The binder covers a largely helical surface of cytochrome c oxidase assembly factor 6 from Debaryomycetaceae, running from a cluster of aromatic side chains through a charged middle to a hydrophobic patch. All structures and binding outcomes described here are computed predictions, not measurements.

Target sequence: MGLFSGLTEVTVAPDKAQRVKCWDKRDRFFQCLDEHYIDNSLDKKELAKVNDKCGEIKKEFEEDCAASWVKYFQEKRFNDLVRQRYIAKLESEGAQPLPFKIEGVKK

Starting minibinder: GISEEEAERIAEALVRMVREFLSEPQTAASVRRFLDRLNSIHDYVLELAAKNPEDRRLYLSLVGVIQALIDRVSEEYLEALERQ

In the starting design, the binder's Leu46, Ala50, Arg56 and Leu60, on helices 2 and 3, cover the patch formed by target Tyr86, Ile87 and Leu90. Binder Asn39, His42 and Asp43 surround target Arg83, while the end of helix 3 rests on target Trp69 and Tyr72. Helix 1 lies along the target's N-terminal segment. Each step mutates the working design, the best one so far, and is compared with it.

Step 1 introduces R56K and V63W in helix 3, giving a much poorer predicted binder. Binder Arg56 lay against target Leu90 and hydrogen-bonded to its backbone, while Val63 only grazed target Ile87. Lysine may not reproduce that bond, and tryptophan may crowd the interface, but the variant cannot be placed reliably enough to tell.

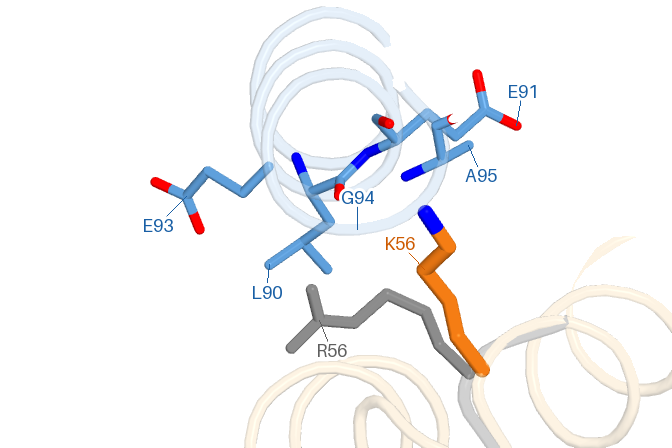
R56K is overlaid on the earlier pose near target Leu90 and Glu91, with the old side chain gray, the new one orange and target residues blue. Dashes in these pictures mark polar contacts in a single prediction; the text counts only contacts that most of the models share.

Step 2, with L60E and S61A in helix 3, yields a far poorer predicted binder. Binder Leu60 sat against target Ile87 and Glu91, whereas Glu60 hydrogen-bonds to target Trp69 in a different pose. Position 61 loses a faint contact with target Phe4. A carboxylate plausibly fits badly between a hydrophobic residue and another acid, though the mutations are not tested separately.

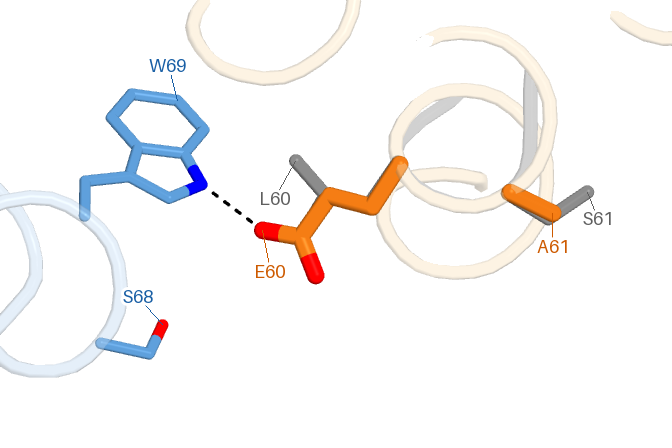
L60E and S61A are shown in the new pose with target Ser68 and Trp69.

In step 3, A11H and A49E make a much poorer predicted binder. Ala11 on binder helix 1 nestled against target Leu3 and Phe4, and Ala49 on helix 2 brushed target Leu90. Both mutations bring larger, polar groups toward hydrophobic neighbours, a possible cause that remains uncertain because no dependable pose emerges.

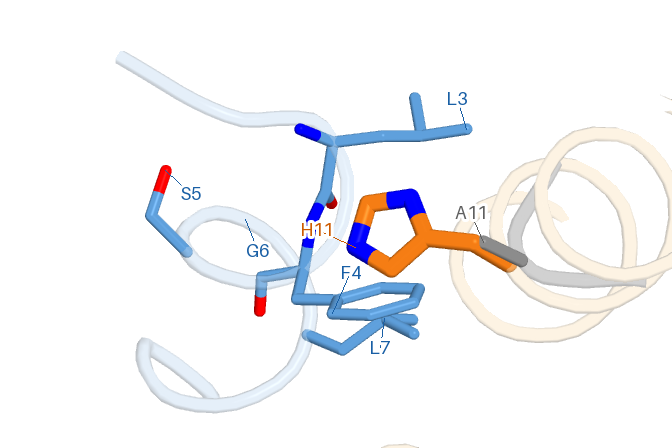
A11H is overlaid on the earlier pose beside target Leu3, Phe4 and Leu7.

Step 4 pairs L60F with E82R, both in helix 3, and the result is a far poorer predicted binder. The binder docks differently, with position 60 leaving target Ile87 and Glu91 for Trp69. Binder Glu82 used to rest on that tryptophan, but Arg82 only skims target Tyr86 and Leu90. The two positions have effectively traded ends of the site.

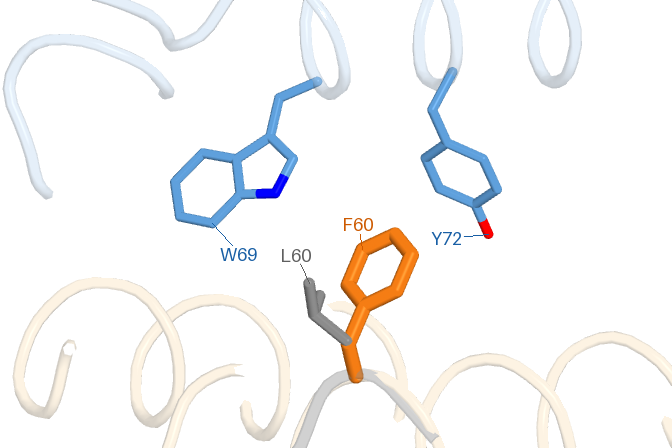
L60F appears in the new pose with target Trp69 and Tyr72.

Step 5 makes L22F and I70F, producing a much poorer predicted binder. Leu22 on binder helix 1 had no lasting target contact, and Ile70 on helix 3 lightly touched target Lys76 and Arg83. The rings may disturb packing between the binder's helices, but the variant's placement is too uncertain for contacts to explain the loss.

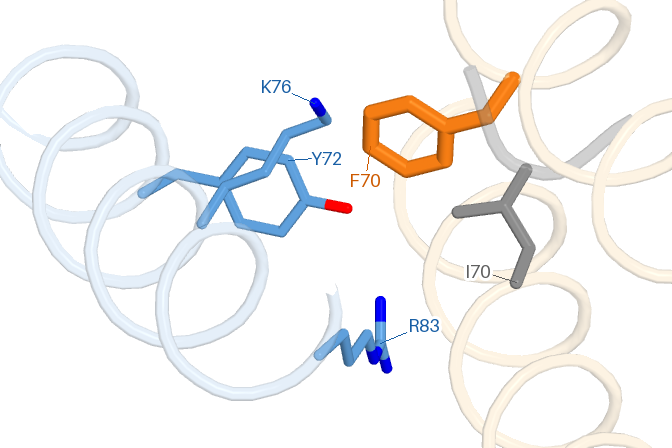
I70F is shown with target Tyr72, Lys76 and Arg83.

Step 6 combines L35V with L60F and is also a far poorer predicted binder. Leu35 on binder helix 2 was just within reach of target Tyr72, and Leu60 lay on target Ile87 and Glu91. No trustworthy pose is found for the variant. Both designs with Phe60 fare badly, hinting that the ring fits less well than leucine, although each carries a second mutation.

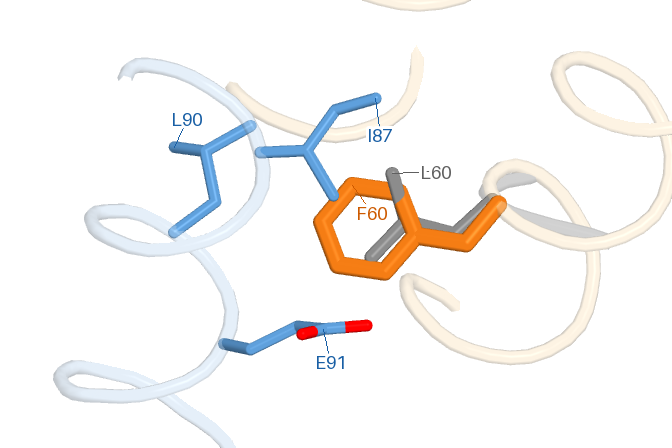
L60F is overlaid on the earlier pose near target Ile87, Leu90 and Glu91.

With V65P and A80M in helix 3, step 7 is a roughly equivalent predicted binder. Binder Val65 touched target Leu7, but neither new residue holds a target contact. As the pose shifts, binder Arg56 loses its hydrogen bond and Leu60 its packing, while Tyr77 gains contact with target Tyr72. That gain may offset the losses and proline's tendency to disrupt helices. The mutations are not kept.

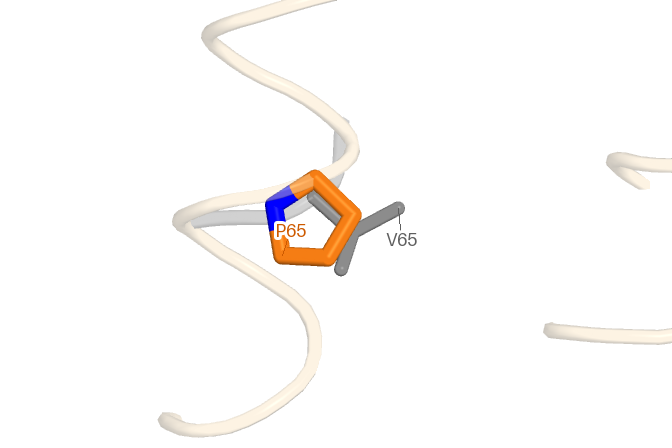
V65P is shown in the new pose, with no target residue near enough to draw.

Step 8, L60Y with Y77L, gives a predicted binder on a par with the working design. In a different pose, binder position 60 moves from target Ile87 and Glu91 to Trp69. Binder Tyr77 had hydrogen-bonded to the backbone of target Val12, whereas Leu77 lies among target Arg83, Tyr86, Ile87, Phe100 and Ile102. This largely hydrophobic packing may compensate for leaving the original arrangement. The starting sequence remains the working design.

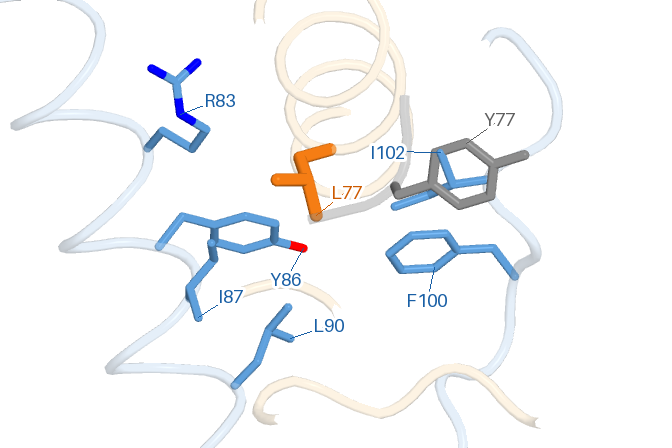
Y77L appears in the new pose among target Arg83, Tyr86, Ile87, Phe100 and Ile102.

Step 9 places E8R and V15L in helix 1, making a better predicted binder. Binder Glu8 had no steady partner, but Arg8 rests on target Leu3. Binder Leu15 keeps valine's contact with target Leu7 and also reaches Gly6, and elsewhere binder Leu35 settles onto target Tyr72. Longer side chains and leucine's greater preference for helices may both help, so neither mutation gets sole credit. Both enter the working design.

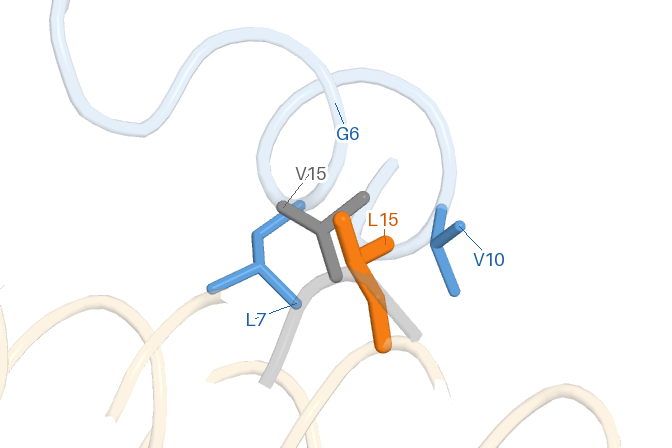
V15L is shown with target Gly6, Leu7 and Val10.

L35D and R56M, in step 10, give a much poorer predicted binder. Binder Asp35 gives up leucine's contact with target Tyr72, whose ring probably prefers a nonpolar neighbour. Binder Met56 touches target Leu90 and Ala95, but its side chain cannot donate arginine's hydrogen bond. The shifted pose gains contacts with the target's C-terminal tail while breaking the bond from binder Gln67 to target Asp80.

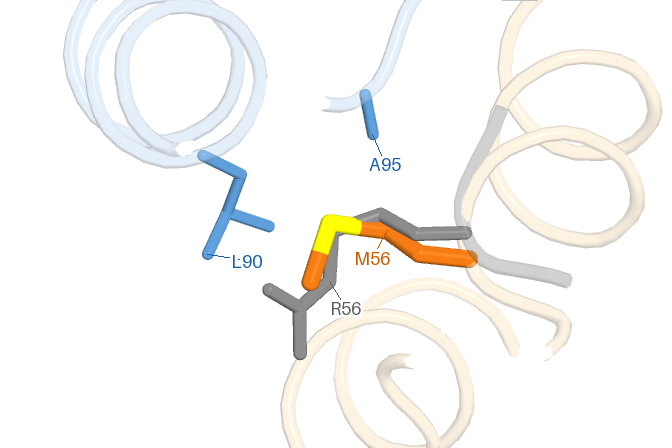
R56M appears in the new pose beside target Leu90 and Ala95.

Step 11 changes helix 2 with L46F and A50S, and this variant is a far poorer predicted binder. Binder Leu46 and Ala50 covered the patch around target Tyr86 and Leu90. In a different pose, Phe46 sits among target Trp23, Trp69, Tyr72 and Phe73, and Ser50 also meets Trp69. The new aromatic contacts apparently do not make up for the original fit.

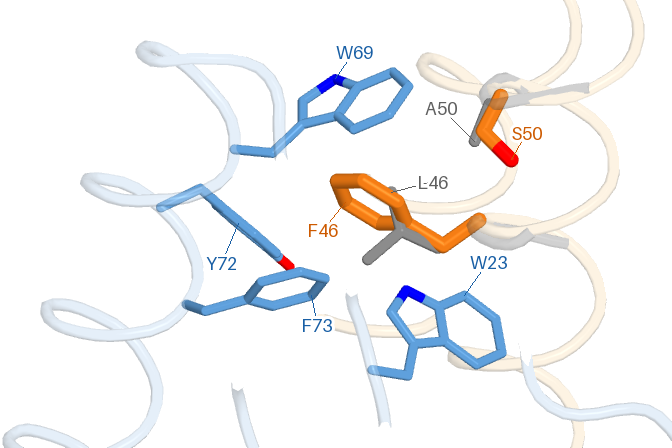
L46F and A50S are shown in the new pose with target Trp23, Trp69, Tyr72 and Phe73.

Step 12 brings A68S and L78K to helix 3, leaving a much poorer predicted binder. Binder position 68 has no stable target contact before or after. Leu78, however, lay against target Trp69, Tyr72 and Phe73, with a backbone hydrogen bond to Trp69, while Lys78 merely brushes target Ala17, Gln18, Val20 and Trp23. Losing a hydrophobic anchor in the aromatic cluster is the likelier cause.

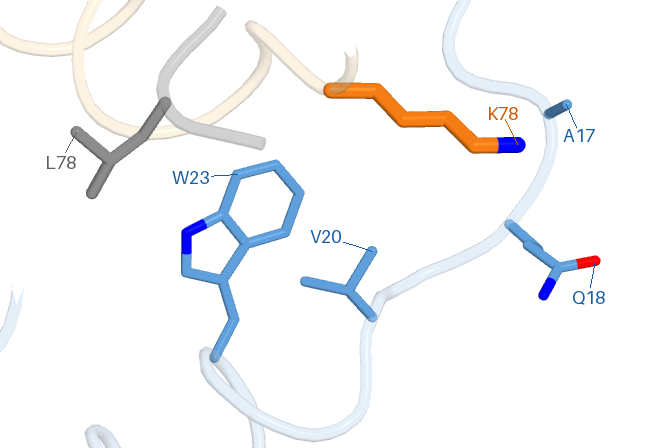
L78K appears in the new pose near target Ala17, Gln18, Val20 and Trp23.

In step 13, N39Q and D43E in helix 2 produce a far poorer predicted binder. Binder Asn39 hydrogen-bonded to target Arg83, and Asp43 formed a salt bridge with it. Gln39 now only leans on that arginine, Glu43 has no regular partner, and the pose shifts. Each mutation keeps its functional group and adds one methylene, suggesting that this site depends on precise reach as well as chemistry.

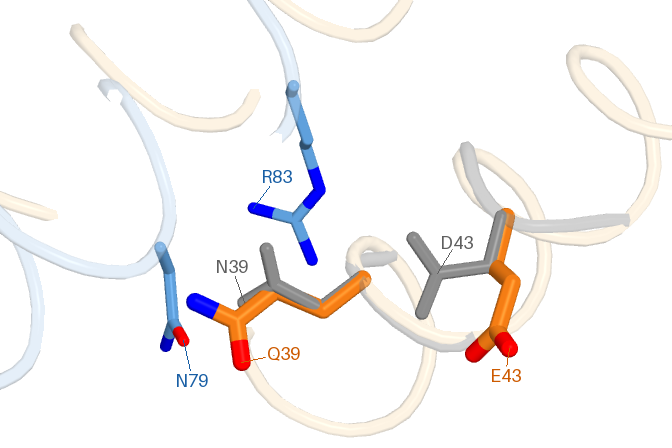
N39Q and D43E are shown in the new pose with target Asn79 and Arg83.

Step 14, carrying S40A and Q84E, is a better predicted binder. Neither position, in helix 2 and at the binder's C-terminus respectively, holds a target contact before or after, so direct contacts do not explain the gain. Alanine may stabilize the helix. In the shifted pose, binder Arg32 forms a salt bridge with target Glu75, and binder Tyr77 meets target Tyr72. The binder's own Glu75 releases target Trp23 and Arg26, and its Glu79 leaves target Trp69. Both mutations are carried forward.

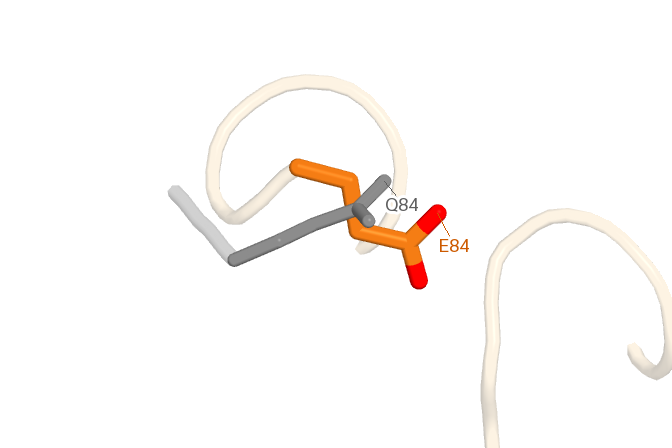
Q84E is shown with no target residue close enough to draw.

Step 15 introduces E5R and H42A, resulting in a much poorer predicted binder. Position 5 on binder helix 1 has no persistent target contact in either form. His42 on helix 2 both lay against target Arg83 and hydrogen-bonded to it, whereas alanine scarcely reaches it. That loss probably matters most, though the shifted pose also breaks the bond from binder Ser74 to target Tyr72.

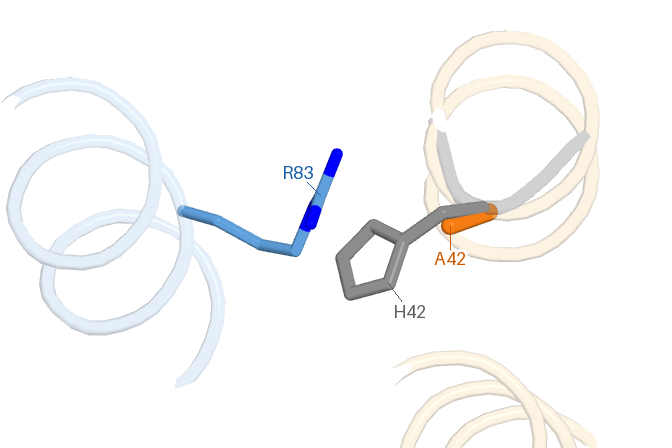
H42A appears in the new pose beside target Arg83.

Step 16 makes E47M and A50G in helix 2, giving neither a better nor a poorer predicted binder. Binder position 47 has no steady target partner either way. Ala50 rested on target Tyr86 and Leu90, which glycine only grazes, so its methyl group seems dispensable unless methionine compensates. The working design stays as it is.

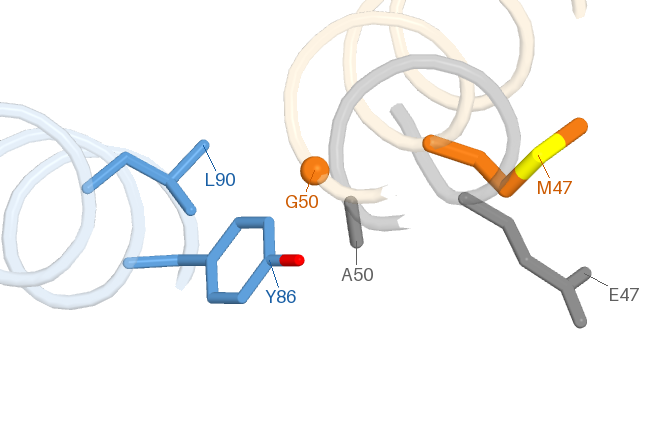
A50G and E47M are shown with target Tyr86 and Leu90.

The best design overall comes from step 14 and carries E8R, V15L, S40A and Q84E. It is a far better predicted binder than the start, with a confidently modelled interface.

Final sequence: GISEEEARRIAEALLRMVREFLSEPQTAASVRRFLDRLNAIHDYVLELAAKNPEDRRLYLSLVGVIQALIDRVSEEYLEALERE

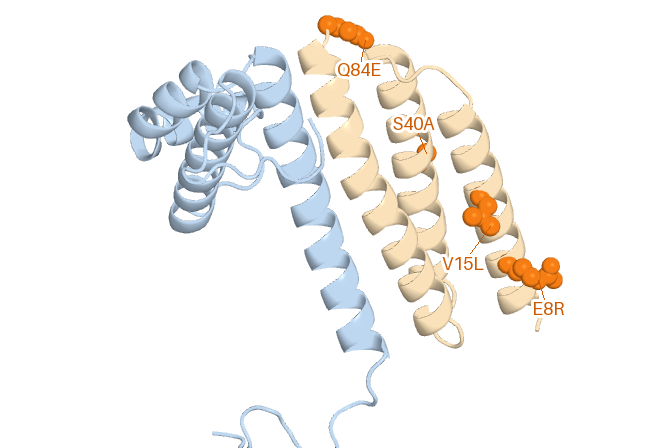
The final complex shows the target in pale blue and the binder in pale orange, with side chains that differ from the start as orange spheres.

The predictions favor a binder whose helices 2 and 3 span all three parts of this surface. In the middle, target Arg83 is best served by polar side chains of matching reach: binder Asn39, His42 and Asp43. Nearby, binder Arg32, Gln67 and Asp71 pair with target Glu75, Asp80 and Lys76, respectively.

At the target's aromatic cluster of Trp69, Tyr72 and Phe73, the predictions favor hydrophobic packing from binder Leu78, supported by Leu35, Tyr77 and Leu81. Binder Ser74 adds a hydrogen bond to target Tyr72, and binder Glu82 a salt bridge to target Arg19. At the other end, target Tyr86, Ile87 and Leu90 suit the aliphatic surfaces of binder Leu46, Leu60 and the stalk of Arg56, with a small residue at position 50. The pairs Arg8 with Leu15 and Ala40 with Glu84 are also favored in the binder, although they lie outside the main final interface.

Since every step changes two residues, the cautions are inferences. The predictions argue against charges at binder positions 35, 60 and 78, and against lengthening or trimming the side chains around target Arg83. They also discourage aromatic rings at binder positions 46 and 60, which accompany a changed or uncertain pose in every variant tried and never give a better predicted binder.